# Designing a nanobody against THEM4

The target is the acyl-coenzyme A thioesterase THEM4 from a Planctomycetota bacterium.

Target sequence: MKMDKKTPYRLPQHGQCFLCSPNSGSGVDIVFYTDGKVITGKTTLKEMHQGPPGHSHGGVLLALLDEAMGAAAWVNGYPVLAAHVEGDFKNPVPLGREIEIKAWVKESKGRKVFTEAEIHLDGGTLATVGKGIFIVAEKFFESKMPEIQKAIEDGSPVSAPEKEKERE

Starting nanobody, numbered sequentially along the chain: EVQLVESGGGLVQAGGSLRLFCAASGFISSRLITAWLRQAPGKRREWVALISSSGTLYYADSVKDRFTISRDNAKNTVSLQMNSLKPEDTAIYFCAREIYPFRFLWGQGTQVTVSS

Predicted structure:
Amino acid sequence: MKMDKKTPYRLPQHGQCFLCSPNSGSGVDIVFYTDGKVITGKTTLKEMHQGPPGHSHGGVLLALLDEAMGAAAWVNGYPVLAAHVEGDFKNPVPLGREIEIKAWVKESKGRKVFTEAEIHLDGGTLATVGKGIFIVAEKFFESKMPEIQKAIEDGSPVSAPEKEKERE
Amino acid sequence: EVQLVESGGGLVQAGGSLRLFCAASGFISSRLITAWLRQAPGKRREWVALISSSGTLYYADSVKDRFTISRDNAKNTVSLQMNSLKPEDTAIYFCAREIYPFRFLWGQGTQVTVSS
Repeated sequence: MKMDKKTPYRLPQHGQCFLCSPNSGSGVDIVFYTDGKVITGKTTLKEMHQGPPGHSHGGVLLALLDEAMGAAAWVNGYPVLAAHVEGDFKNPVPLGREIEIKAWVKESKGRKVFTEAEIHLDGGTLATVGKGIFIVAEKFFESKMPEIQKAIEDGSPVSAPEKEKERE
Repeated sequence: EVQLVESGGGLVQAGGSLRLFCAASGFISSRLITAWLRQAPGKRREWVALISSSGTLYYADSVKDRFTISRDNAKNTVSLQMNSLKPEDTAIYFCAREIYPFRFLWGQGTQVTVSS
């Protein structure tokens, strides 16, 4: 089987998303990219995200895991809501240094979608491991059909998705 | 590169039929929402038909009973069967596919022209 070598594509921001929307005020402002299976993203956490001195609050890391794993479920074709998210904090995450998060679907069984994620420090050290259970919630999203139809009408054709920015 | 590719457009006489296809180049799943929209010259874009992730079908009143949307997940395609076509159906037809909550990617469009 031949591997697809396509460049990962940027996911569009959605509304007032706490982590990915610059309008949220959270300051995380993460942008996610995907090849349709794996979610990747990079961000640098700031003093406003501090828990222990000089390091990220564990709750911020858990929020990143949750958002990335949910996005992984969506791009794999599962319209989900989170039911369970857990994190194992292996190493502290320093503020001011770039981190990378990756998330993917491990398996699906019935309406449950099991996800995993990892946060790595600059240089590759594994800092945080995430696991999630997300539930396919088609009826919930269908109850929002007027909003869905408006979102479709407000969108516009694009000739190509944005590519992942080159690293500096 | 990732894009949705519409095909099957063309010129047809009033009363005729066309079948449009929406296929993905790349990773875009057909399991989520797919919608067809159209835009006639000088008019606002309007939605036409939608298939939800659960398979529920929605149609605009102007095309109900004439158009049928269907999905083939094995081929990662969605199609729009258009019967009893009228000149007012003349438009560029776009498919849009959900990739993230309430966010859609769009194809380039295919022209449908219905002559009297």

All structures and outcomes here are computed predictions, and none comes from a laboratory measurement.

## E98Q

We begin in the nanobody's CDR3 with E98Q, and the predicted effect is neutral. Glutamate lies against the target's W74, and glutamine does the same. Nearby, the binder's P101 and F102 pick up contacts, while its Y100 loses a hydrogen bond to target E67. The negative charge appears dispensable, but removing it gains nothing, so the starting sequence remains our working design.

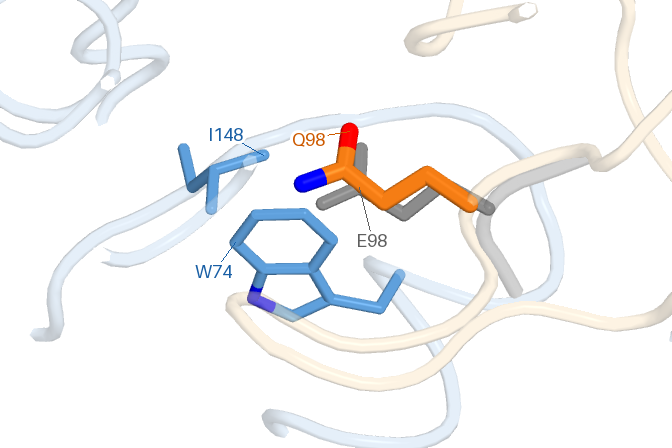
E98Q beside target W74 and I148, with the old side chain in gray, the new one in orange and target residues in blue. Each close-up shows one of several predicted models, with close polar atoms joined by dashes; the text goes by what most predictions agree on, which may be fewer bonds.

## S54G

S54G, in CDR2, scores level with the working design. Serine touches the target's E138 and forms a hydrogen bond with its E142, whereas glycine only grazes them. That bond seems to be worth little, perhaps because water can satisfy the same groups. We keep serine for now.

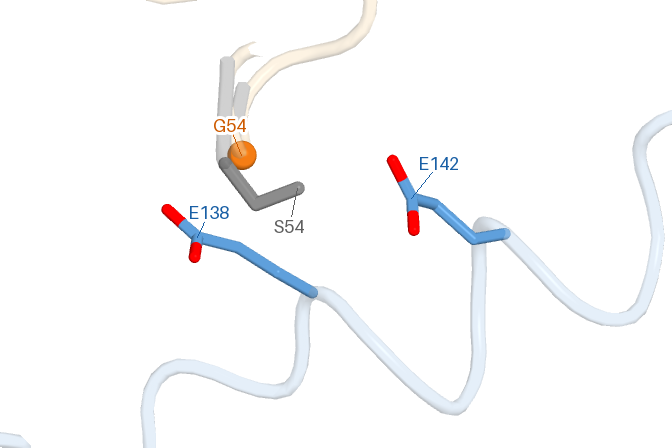
S54G with target E138 and E142.

## I33P

For I33P, in CDR1, the predicted effect is negative. Isoleucine rests against the target's I148, while proline makes no lasting contact. Target P79 also changes partners, from the binder's L32 to its S53. Proline restricts the backbone and removes an amide hydrogen, so disturbed local geometry may matter more than the lost contact. Isoleucine stays.

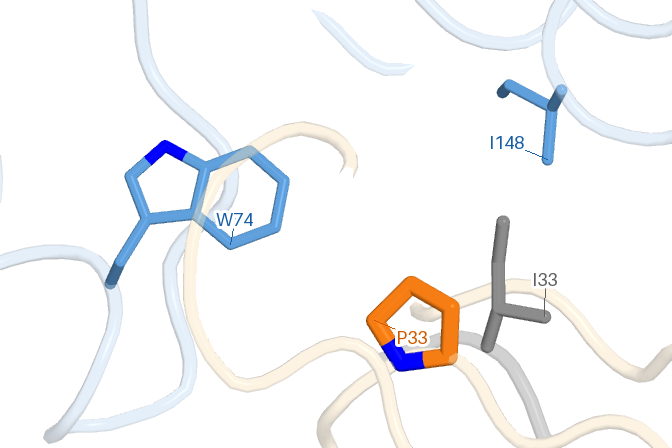
I33P with target W74 and I148.

## S52N + I99R

This candidate combines S52N in CDR2 with I99R in CDR3, and it scores below the working design. Serine 52 donates a hydrogen bond to the target's E142, but asparagine only brushes E142 and M145. Arginine 99 retains isoleucine's contact with target P12, though it brings a charge to a nonpolar partner. Either replacement could be responsible, and neither is kept.

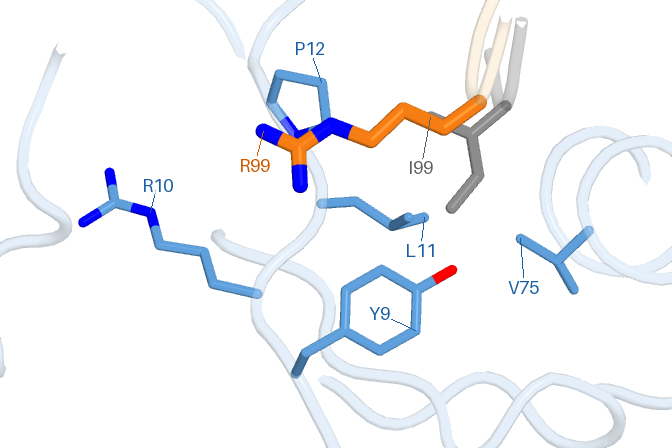
I99R with target Y9, R10, L11, P12 and V75.

## T56R + F102I + F104G

With T56R in CDR2 and F102I + F104G in CDR3, the predicted effect is strongly negative. The complex can no longer be modelled reliably, so we can read only the old contacts. Threonine 56 hardly reaches the target's E142. The phenylalanines, however, cover a target helix, F102 at K144 and I148, and F104 at I148 and I152. Stripping away that hydrophobic cover is a plausible cause, although we cannot separate the three replacements. All are discarded.

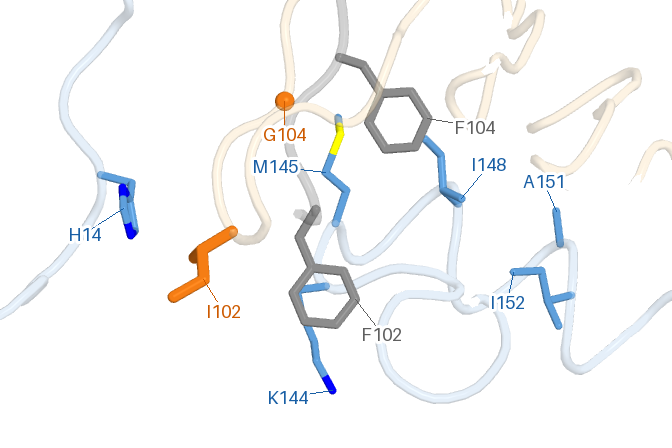
F102I + F104G with target H14, K144, M145, I148, A151 and I152.

## L32N

Back in CDR1, L32N scores below the working design. Leucine spans the target's W74, G77 and P79, a largely nonpolar patch. Asparagine is similar in size but polar, and it only skims W74 and G77. Added contacts from the binder's P101 and F102 do not compensate. The patch appears to prefer a hydrocarbon side chain, and leucine stays.

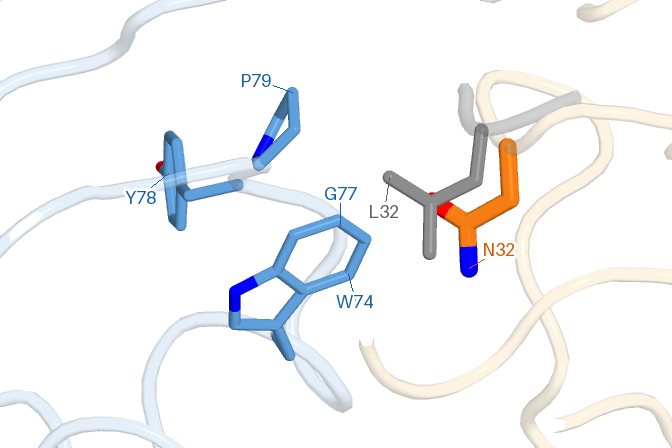
L32N with target W74, G77, Y78 and P79.

## L32V

The predicted effect of L32V is also negative. Valine keeps the contact with target G77 but gives up W74 and P79. Being hydrophobic is apparently not enough: the position seems to need leucine's reach and shape too. The working design is unchanged.

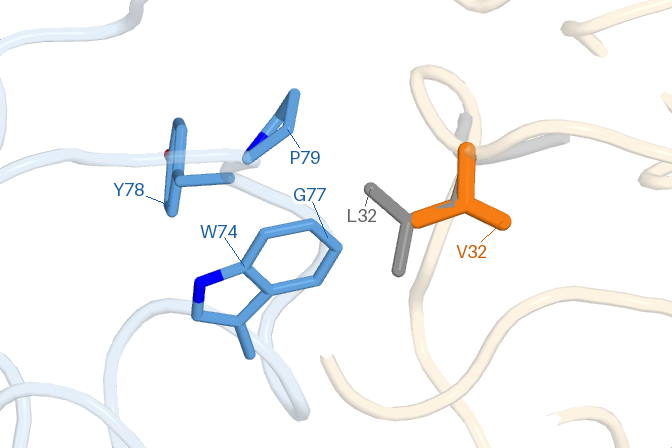
L32V with target W74, G77, Y78 and P79.

## S54G + P101R

Pairing S54G in CDR2 with P101R in CDR3 gives a candidate that scores above the working design. Glycine again gives up the hydrogen bond to target E142. At position 101, proline touches the target's W74, while arginine keeps that contact and extends to H14. Its long chain and flat charged tip suit aromatic neighbors, and the acidic target residue E67 is close by.

Elsewhere the changes are mixed: the binder's W47 gains a backbone hydrogen bond to target E153, while its Y100 loses the bond to E67. Since S54G alone is neutral, P101R is the likely source of the gain. Both enter the working design.

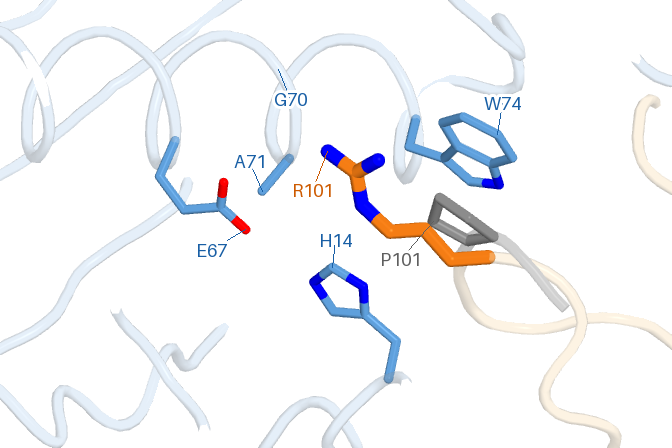
P101R with target H14, E67, G70, A71 and W74.

## G26M

G26M, in CDR1, has a positive predicted effect. Glycine makes no persistent contact, whereas methionine lies along D4, T7 and Y9 in the target's N-terminal loop. Next door, the binder's S25 now meets target M1 and forms a backbone-to-backbone hydrogen bond with D4. Some contacts go, including binder F27 with target Y9 and binder I33 with target I148. The long, flexible side chain seems to give this loop a surface to settle on, and we carry it forward.

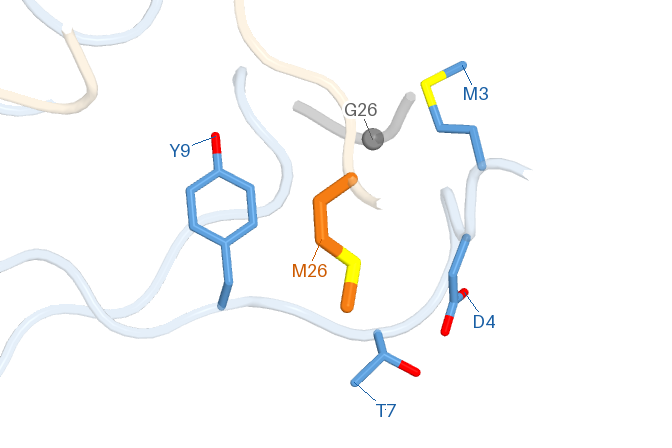
G26M with target M3, D4, T7 and Y9.

## L32F + R101I

L32F in CDR1 plus R101I in CDR3 scores far below the working design. Phenylalanine 32 holds on to the target's W74 but loses G77. Isoleucine 101 also keeps W74, but loses H14 and carries no charge. The binder's S25 lets go of the target's N-terminus as well, and a restored bond from binder Y100 to target E67 does not rescue the candidate. The result fits preferences for leucine and arginine, without telling us which matters more. Both replacements are dropped.

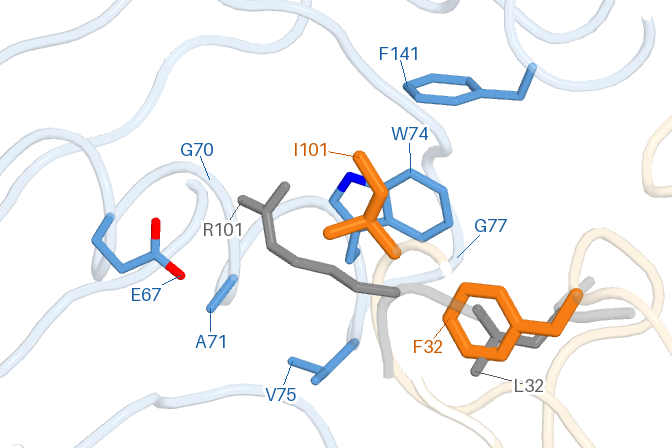
L32F + R101I with target E67, G70, A71, W74, V75, G77 and F141.

## Y100F

Y100F, in CDR3, makes no appreciable difference to the prediction. Tyrosine sits among the target's L11, P12, H14, A71 and W74, and phenylalanine keeps all of these and adds V75. We can infer that the ring does most of the work, with little need for the hydroxyl. Tyrosine remains.

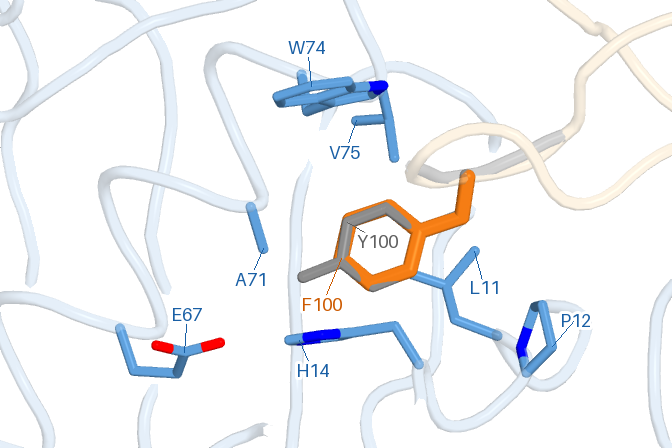
Y100F with target L11, P12, H14, E67, A71, W74 and V75.

## R31K

The CDR1 replacement R31K scores on a par with the working design. Arginine contacts the target's G77 and Y78, with a hydrogen bond to the G77 backbone. Lysine still touches G77 and bonds to Y78 instead. Either long, basic side chain seems to serve, and we retain arginine.

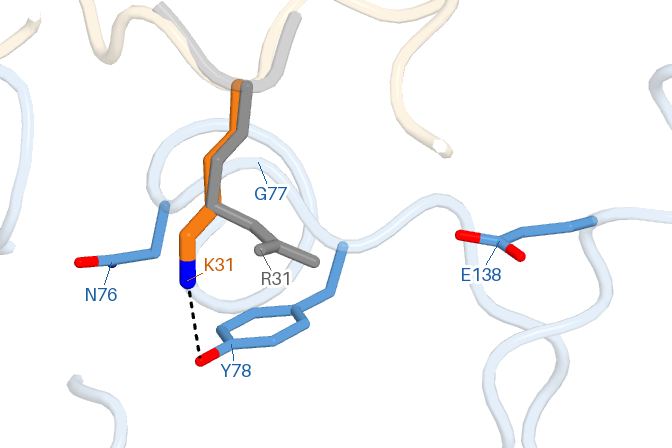
R31K with target N76, G77, Y78 and E138.

## I33L

For I33L, in CDR1, the predicted effect is negligible. By now isoleucine only grazes the target's I148, and leucine sits just as loosely near M145, I148 and I152. Tolerance of such light contact supports the idea that proline's problem here is its backbone. We leave isoleucine in place.

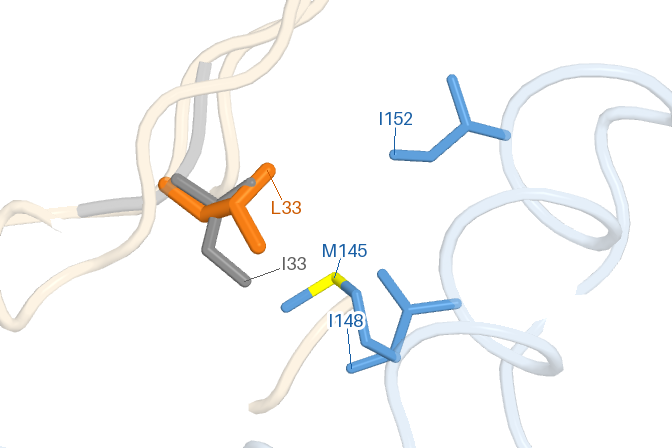
I33L with target M145, I148 and I152.

## L32H + I99T

Combining L32H in CDR1 with I99T in CDR3 has a strongly negative predicted effect. Histidine forms hydrogen bonds to the target backbone at V75 and G77, but abandons leucine's contact with W74. Threonine loses isoleucine's hold on target Y9 and P12. The nanobody shifts on the target, and its S25 parts from the N-terminus. Both replacements put polar groups where hydrocarbon was, and the new bonds apparently cannot repay the loss. Their separate shares are unknown, and neither is kept.

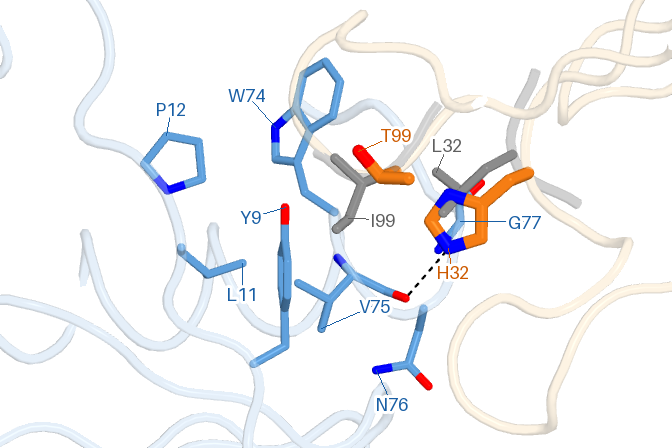
L32H + I99T with target Y9, L11, P12, W74, V75, N76 and G77.

## I99V + F102L + R103G

This candidate makes three CDR3 replacements, I99V + F102L + R103G, and scores above the working design. Valine preserves the contacts with target Y9 and P12. At position 102, phenylalanine meets the target's W74, F141 and I148, while leucine keeps I148 and turns toward H14 and A151. Glycine 103 surrenders arginine's contact with target P12 and its hydrogen bond to the Q13 backbone.

Elsewhere, the binder's L32 regains target P79 and its I33 regains I148, while its A35 and L37 lose I152. Smaller side chains may let the loop seat better, but the contacts do not single out a cause. All three join the working design.

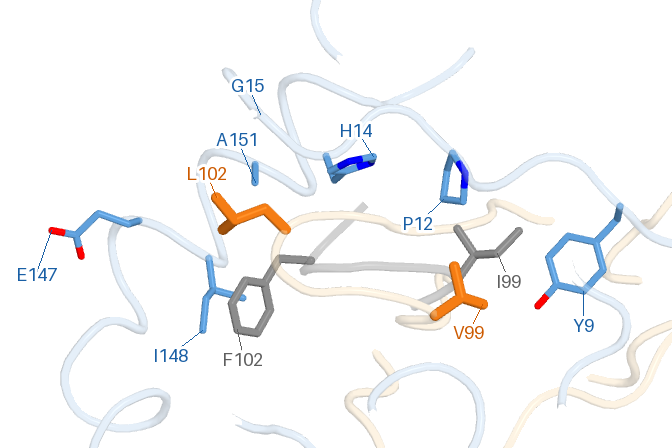
I99V + F102L with target Y9, P12, H14, G15, E147, I148 and A151.

## F27W + S53V + L105H

With F27W in CDR1, S53V in CDR2 and L105H in CDR3, the predicted effect is negative. Tryptophan leaves phenylalanine's contact with target G36 and only brushes M3 and N76. Valine 53 keeps target P79 and adds E138 and F141. Histidine 105, though more polar than leucine, still meets target Y9 and P12. The binder's R31 gains a salt bridge to target E138, while its L32 loses G77. These mixed changes offer no clear explanation, and we keep none of the replacements.

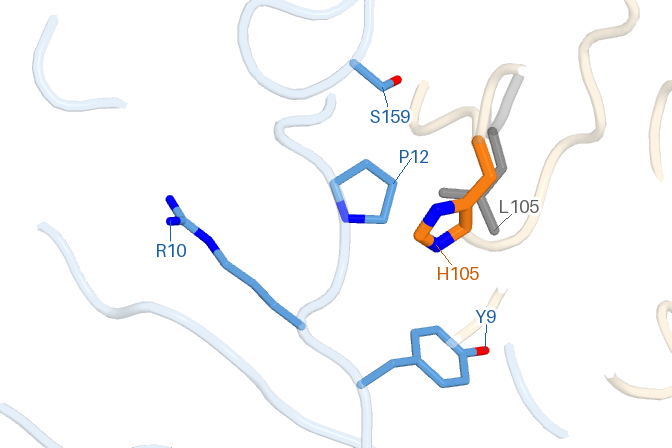
L105H with target Y9, R10, P12 and S159.

## The resulting design

The best design carries G26M + S54G + I99V + P101R + F102L + R103G. It scores far above the starting nanobody, and its interface is predicted with confidence.

Final sequence: EVQLVESGGGLVQAGGSLRLFCAASMFISSRLITAWLRQAPGKRREWVALISSGGTLYYADSVKDRFTISRDNAKNTVSLQMNSLKPEDTAIYFCAREVYRLGFLWGQGTQVTVSS

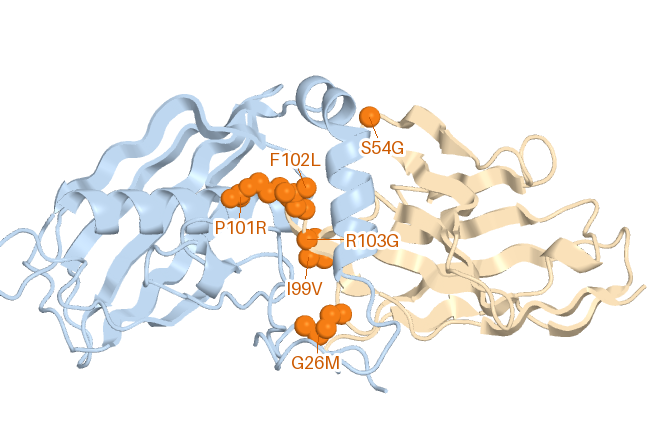
The whole final complex, with the target in pale blue, the binder in pale orange and side chains that differ from the start as orange spheres.

## What this target wants

Around the target's W74, the predictions favor leucine at binder position 32, an aromatic ring at 100 and arginine at 101, which forms a salt bridge with target E67 in the final model. Along the target's N-terminal loop, they favor methionine at binder position 26, with aliphatic residues at 99 and 105 against Y9 and P12. The target helix bearing I148 and I152 appears to want hydrophobic cover, supplied by the binder's L102, F104, W47 and W106.

The predictions are indifferent to the conservative replacements tried at binder positions 31, 33, 98 and 100, and to glycine at 54. They disfavor proline at 33 and a shorter or polar residue at 32. With less certainty, because the replacements come in groups, they also argue against bulk at 32, polarity at 99, isoleucine at 101 and loss of the ring at 104. Overall, they favor well-fitted nonpolar contact over extra hydrogen bonds.